A phenylalanine near the amino terminus of the target marked one end of the binding site, a long surface rich in leucine and valine. The target was a DinB-like domain-containing protein from Acidisarcina polymorpha, possibly a single domain of it, and the binder was a minibinder of 71 residues. All structures and binding outcomes described here were computed, and experiments might show something different.

Target sequence: MGFVEEHPELLDVPCDVLDTGTVRALLHHIVMAELRYAQRLCGEVESDYEDVPQTVPAMISTHEGMKQRVERLLWRSIPSLSENHVF

Starting binder sequence: MNEREEIKKEILEALEEMKKHAREIKKFYKRNPKVYKFLKEFYEYVSGYMSKMMLSALKKIEEEERRRRRR

Predicted starting complex, target first:
């Protein structure tokens, strides 16, 4: 994530991929897609896109939270999976 | 559909969505290499661990299904 942190000006570059408008909006879309498929996997209500700000810190915090929740679900549901994981 | 089949289905859908995002990011390397590097680094950070974890879970579910079918 060093290059991302070093070049915050790239967030505002126009981007038409997936009808997003900017690089910032595209990154946000990627994070929200991750959040929502993780929520479906965990049996949770899917968040609205407005629930997560379009800032790198908020997007990373969202990713880290969902990673931990999915990991816990999978370990609970598939106990043999946790035997190969080291914290 | 049981819990394991539901988990397997959701994992397969998530992996497909991750592949779609990777394809969309790849469109930038000829158009704007600096933006491509930026998007790719972010994508690898966000989706790299998640995809590895989901693939491992899928493998373990399939292994457990094989053991159950032995009867």
């Amino acid at each position: 994530m060093g290059f991302v942190e070093e070049h915050p000006e790239l967030l505002d570059v126009p981007c038409d991929v997936l009808d997003t408008g900017t690089v910032r909006a595209l990154l946000h879309h990627i994070v929200m897609a991750e959040l929502r498929y993780a929520q479906r996997l965990c049996g949770e209500v899917e968040s609205d896109y407005e629930d997560v700000p379009q800032t790198v810190p908020a997007m990373i915090s969202t990713h880290e939270g969902m990673k931990q929740r999915v990991e816990r679900l999978l370990w609970r549901s598939i106990p043999s999976l946790s035997e190969n994981h080291v914290f | 559909m049981n819990e394991r089949e539901e988990i397997k289905k959701e994992i397969l859908e998530a992996l497909e969505e991750m592949k779609k995002h990777a394809r969309e990011i790849k469109k930038f390397y000829k158009r704007n290499p600096k933006v491509y590097k930026f998007l790719k680094e972010f994508y690898e950070y966000v989706s790299g661990y998640m995809s590895k974890m989901m693939l491992s879970a899928l493998k373990k579910i399939e292994e457990e299904e094989r053991r159950r079918r032995r009867r």

The binder laid two helices along the site. Helix 1 passed target Leu41, Tyr37 and Val17, while helix 2 ran from that phenylalanine, Phe3, past target His63 to Leu74. Each trial made one or more swaps in the reference, meaning the best binder so far, which at first was the starting design.

## Trial 1: Phe42His

The Phe42His variant was predicted to have far lower affinity and was dropped. On helix 2, Phe42 had nestled among target Met1, Leu27, Val31 and Met59, whereas the histidine variant could not be placed reliably on the target. A smaller, polar ring probably suited this greasy pocket poorly.

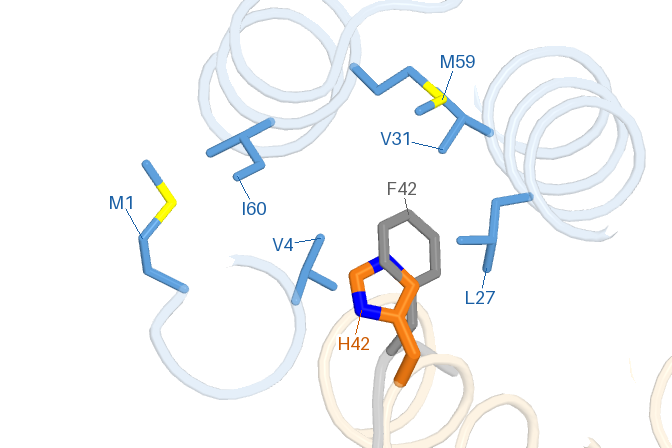
Phe42His near target Met1, Leu27, Val31 and Met59, with the old side chain gray, the new one orange and target residues blue. Each close-up shows one of several predicted models, with close polar atoms joined by dashes; the text counts only contacts that most of the models share.

## Trial 2: Leu39Phe

The modelled grip of the Leu39Phe variant loosened greatly, so the reference stood. The new ring kept leucine's contacts with target Leu26 and Leu27 and reached Ile30, but binder His21, Glu24 and Lys34 lost touch with target Ile30, Val17 and Phe3, respectively. The extra bulk may have nudged the surrounding interface out of place.

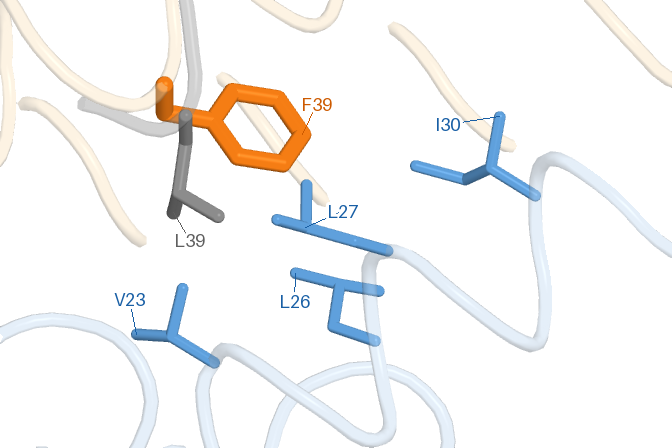
Leu39Phe beside target Leu26, Leu27 and Ile30.

## Trial 3: Lys20Ala

Given Lys20Ala, the binder was expected to bind about as well as before, and the swap was not kept. This helix 1 lysine had only grazed target Leu18, and alanine made no lasting contact, so there was apparently little to lose.

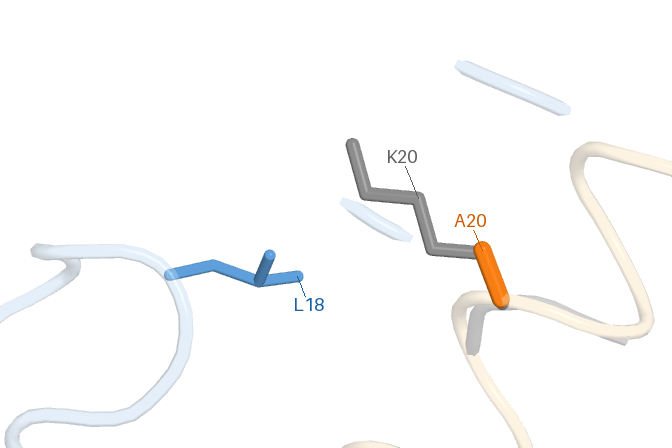
Lys20Ala beside target Leu18.

## Trial 4: Met54Phe

Met54Phe was predicted to roughly preserve affinity and was not adopted. On helix 2, methionine had rested against target Tyr37, while phenylalanine lay against Leu41 instead. One hydrophobic contact seems to have replaced another, and gains elsewhere, including a hydrogen bond from binder Ser47 to target Glu34, brought no clear benefit.

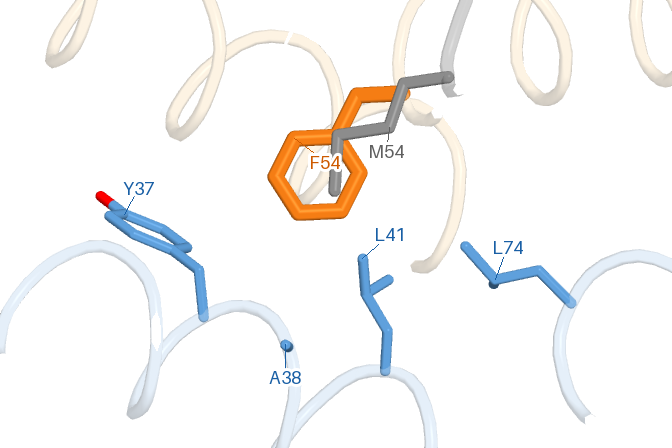
Met54Phe with target Tyr37 and Leu41.

## Trial 5: Phe38Gln

With Phe38Gln, the computed hold on the target weakened sharply, and the swap was discarded. Phe38, on helix 2, had sat in a cluster of target Phe3, Val4, His7, Leu10, Leu11, Val23 and Leu27. Glutamine retained only Phe3 and Leu10, suggesting that a flexible, polar amide could not fill the space as the ring had.

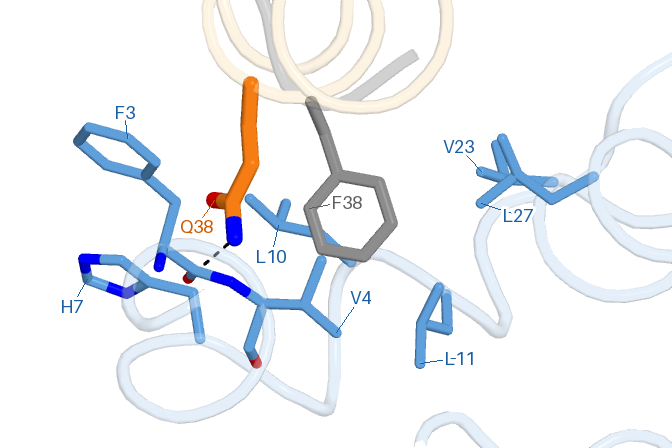
Phe38Gln among target Phe3, Val4, Leu10, Leu11 and Leu27.

## Trial 6: Lys34Glu

A binder carrying Lys34Glu was expected to bind much as the reference did, and did not replace it. Lysine had touched target Phe3, His7 and Leu10, and glutamate kept just Leu10. Tolerance of a reversed charge suggested that this position, early in helix 2, contributed little.

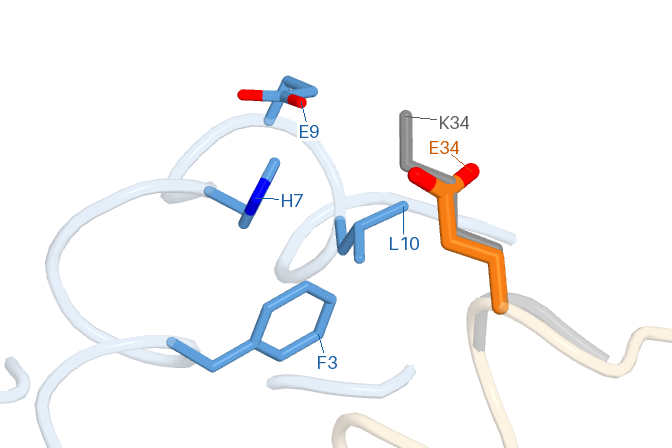
Lys34Glu near target Phe3, His7, Glu9 and Leu10.

## Trial 7: Phe38Tyr, Glu41Arg and Ala57Met

Together, Phe38Tyr, Glu41Arg and Ala57Met were predicted to lower affinity, and none was kept. Tyr38 formed a hydrogen bond to the backbone of target Val4 but lost Phe3 and Leu27. Arg41 still touched target Phe3, yet lacked the hydrogen bonds that glutamate had made to the backbone of Phe3 and Val4. Met57 added target Leu73 to alanine's contact with Leu74. The losses at 38 and 41 were both plausible causes, but could not be separated.

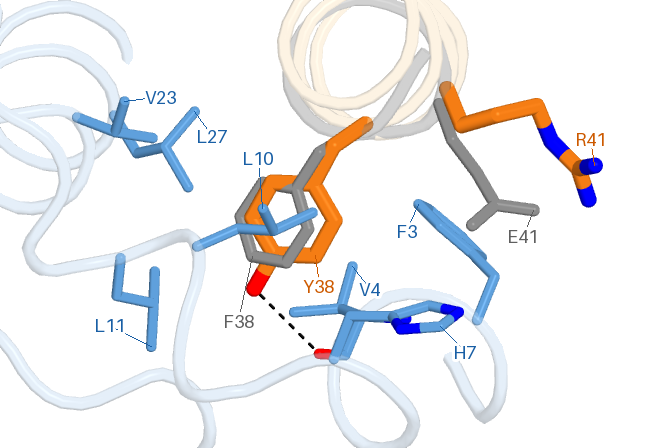
Phe38Tyr and Glu41Arg with target Phe3, Val4 and Leu27.

## Trial 8: His21Thr, Val35Leu and Tyr45Asp

The predicted grip slackened severely with His21Thr, Val35Leu and Tyr45Asp, leaving the reference in place. His21 had contacted target His29 and Ile30, and Val35 had met Val13. Tyr45 had lain against target Met1, Ile60 and His63 while hydrogen bonding to Glu64. No dependable complex emerged for the variant. Trading a broad ring for a short acid near that glutamate may have hurt, although it was not tested alone.

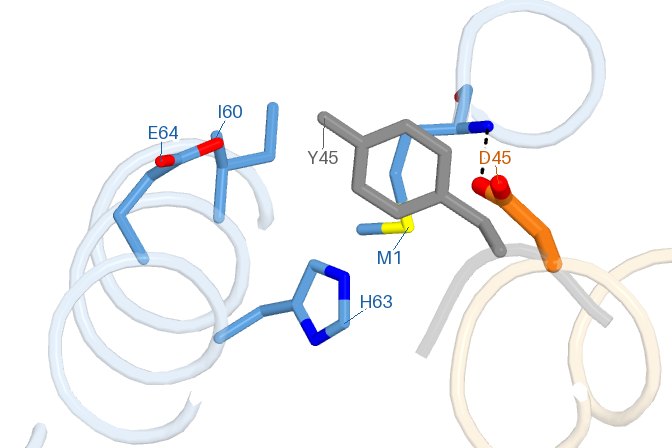
Tyr45Asp with target Met1, Ile60, His63 and Glu64.

## Trial 9: Glu3Ala, Met18Gly and Ile25Met

Given Glu3Ala, Met18Gly and Ile25Met, the binder was expected to bind far worse, and the set was dropped. Along helix 1, Glu3 had hydrogen bonded to target Ser77, Met18 had leaned on Tyr37, and Ile25 had brushed Ile30. The variant's position on the target was uncertain. Glycine removes packing and tends to destabilize helices, but any of the swaps could have contributed.

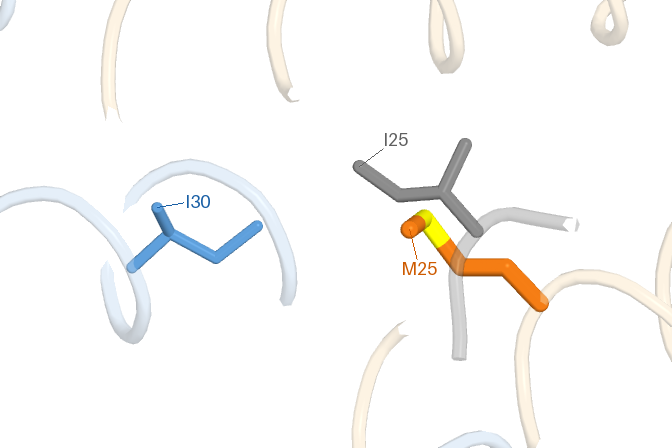
Ile25Met beside target Ile30.

## Trial 10: Phe38His

Phe38His was computed to reduce affinity greatly and was set aside. Like glutamine, histidine held on to only Phe3 and Leu10 of the target cluster. An aromatic ring alone was evidently insufficient, and the pocket seemed to need phenylalanine's size and nonpolar surface.

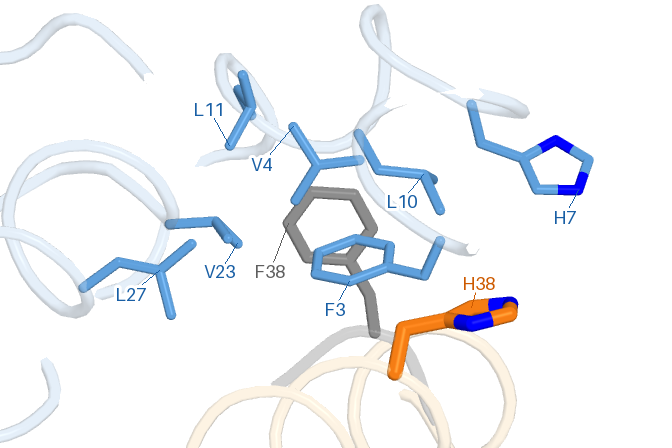
Phe38His among target Phe3, Leu10, Leu11, Val23 and Leu27.

## Trial 11: Phe42Tyr, Val46Ile and Glu64Gln

The modelled hold of the Phe42Tyr, Val46Ile and Glu64Gln variant was far looser, so the reference remained. Previously, Phe42 had filled the pocket by target Leu27 and Val31, Val46 had contacted target His63, and binder Glu64 had hydrogen bonded to target Ser80. The variant had no trustworthy bound arrangement. An added hydroxyl and methyl on neighboring helical turns might have crowded a close fit, though no swap was isolated.

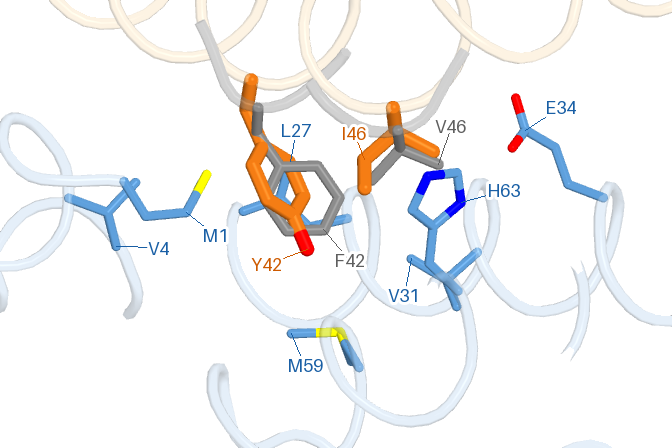
Phe42Tyr and Val46Ile near target Leu27, Val31, Met59 and His63.

## Trial 12: Glu10Ile

With Glu10Ile, the binder was expected to bind better, and it became the new reference. On helix 1, glutamate had formed a salt bridge with target Arg40 and touched Leu41, whereas isoleucine packed against both. Exposed salt bridges often yield little because water competes for the charges, so covering leucine and arginine's hydrocarbon stem may have been worth more. Farther away, binder Glu41 gained a hydrogen bond to the backbone of target Gly2 and Phe42 reached target Ile60, while Arg31 lost its salt bridge to target Asp16.

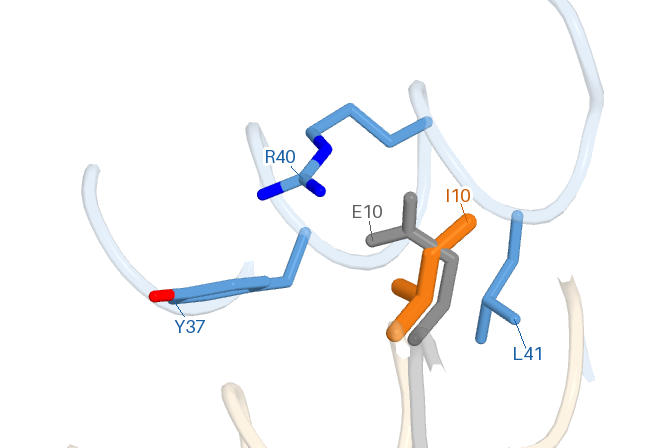
Glu10Ile with target Tyr37, Arg40 and Leu41.

## Trial 13: Lys20Leu

Lys20Leu was predicted to leave affinity about level with the new reference and was not retained. Leucine, like lysine, merely skimmed target Leu18. Elsewhere, the binder's Arg31 salt bridge returned and Glu17 hydrogen bonded to target Tyr37, but Phe42 lost target Ile60. As with alanine, position 20 appeared too peripheral to matter.

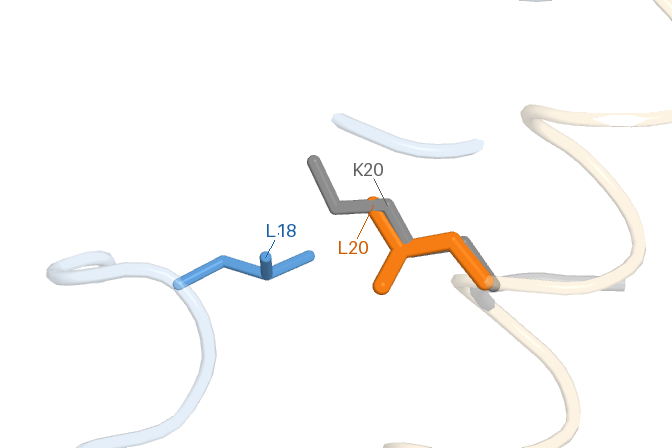
Lys20Leu beside target Leu18.

## Trial 14: Ala14Tyr, Lys37Met and Phe38Ile

The computed grip loosened with Ala14Tyr, Lys37Met and Phe38Ile, and none went forward. Tyr14 kept alanine's contact with target Tyr37 and added a hydrogen bond to Glu34, while Met37 touched target Phe3 as lysine had. Ile38 reached target Phe3, Val4 and Leu10 but lost His7, Leu11, Val23 and Leu27. An underfilled pocket would fit the earlier results at 38, although the accompanying swaps left the cause open.

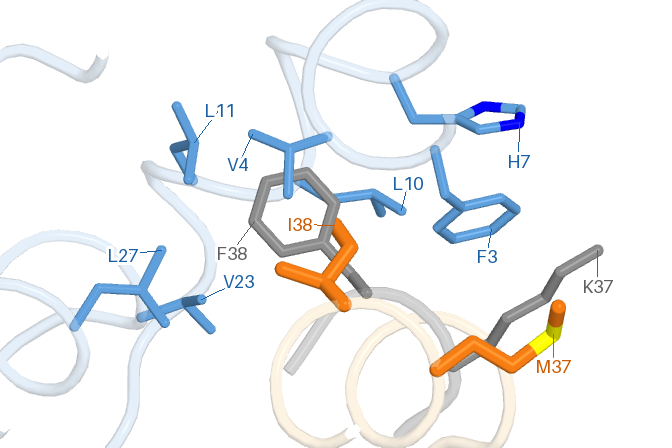
Phe38Ile and Lys37Met with target Phe3, Val4, His7 and Leu10.

## Trial 15: Glu13Asp, Glu24Ile and Lys59Ala

Given Glu13Asp, Glu24Ile and Lys59Ala, the binder was expected to bind better, and all three joined Glu10Ile in the reference. Ile24 kept glutamate's contacts with target Val17 and Leu18 and added Leu26. Asp13 stayed against target Tyr37 but gave up a salt bridge to Arg40, and binder position 59 made no persistent contact in either form. Matching a nonpolar side chain to the nonpolar patch at 24 was a likely explanation, but the gain belonged to the set as a whole.

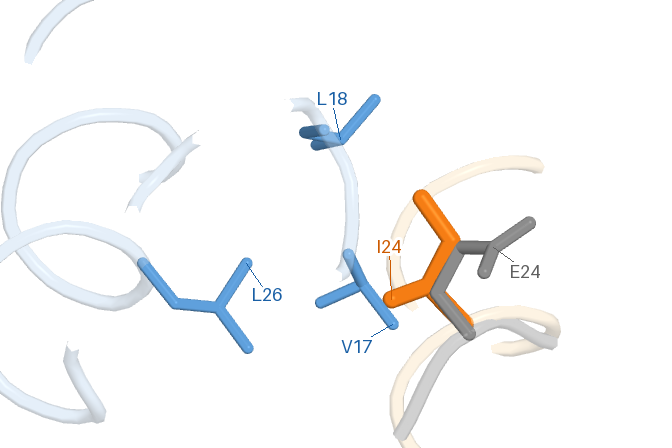
Glu24Ile with target Val17, Leu18 and Leu26.

## Trial 16: Leu39Arg

Leu39Arg was predicted to cut affinity drastically and was rejected. Leucine had fitted against target Leu26 and Leu27, and with arginine no convincing complex formed. Burying a charge there would be costly, and the earlier phenylalanine result suggested that space was also limited.

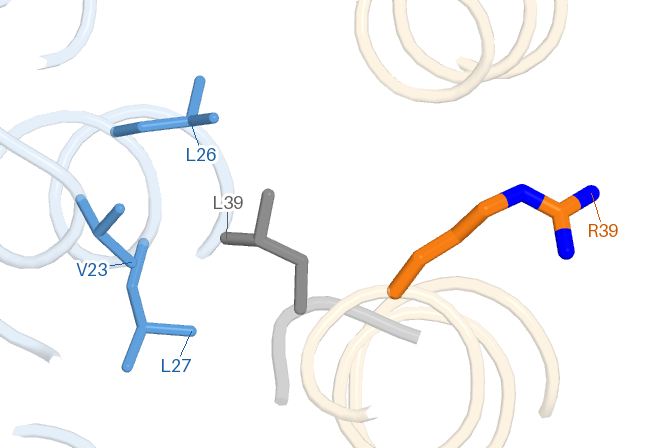
Leu39Arg near target Val23, Leu26 and Leu27.

## Trial 17: Glu17Phe, Phe42Met and Ile61Asp

The modelled grip became far weaker with Glu17Phe, Phe42Met and Ile61Asp, so the reference was unchanged. Glu17 had touched target Tyr37, Phe42 had occupied its hydrophobic pocket, and Ile61 had rested on target Ile78. The variant could not be positioned with confidence. Removing the ring at 42 or placing a charge beside Ile78 might explain the loss, but individual effects were unresolved.

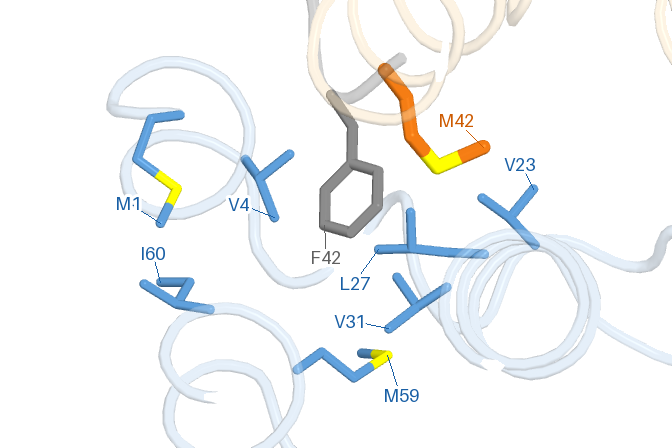
Phe42Met among target Met1, Leu27, Val31, Met59 and Ile60.

## What the predictions favored

The best design carried Glu10Ile, Glu13Asp, Glu24Ile and Lys59Ala. It was predicted to bind far better than the start, with a confidently modelled interface.

Final binder sequence: MNEREEIKKIILDALEEMKKHARIIKKFYKRNPKVYKFLKEFYEYVSGYMSKMMLSALAKIEEEERRRRRR

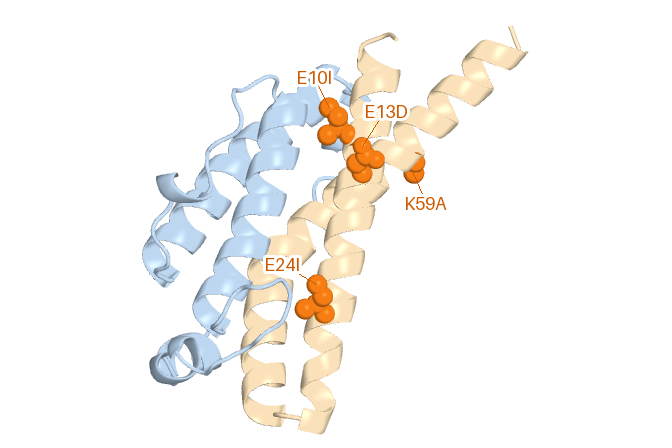
The final complex, with the target pale blue, the binder pale orange and side chains that differ from the start as orange spheres.

The predictions favored a closely fitted hydrophobic core on binder helix 2: phenylalanine at 38 for the cluster around target Phe3 and Leu11, leucine at 39 against Leu26 and Leu27, and phenylalanine at 42 by Val31 and Met59. Binder Glu41 and Tyr45 supplied hydrogen bonds and packing beside this core and seemed worth preserving, though they were changed only in combinations.

On helix 1, the predictions favored isoleucine over glutamate at 10, facing target Arg40 and Leu41, and probably at 24, facing Val17, Leu18 and Leu26. Binder positions 20, 34 and 54 tolerated the swaps tried without benefit. The changes to avoid were polar side chains at 38 or 42 and added bulk or charge at 39.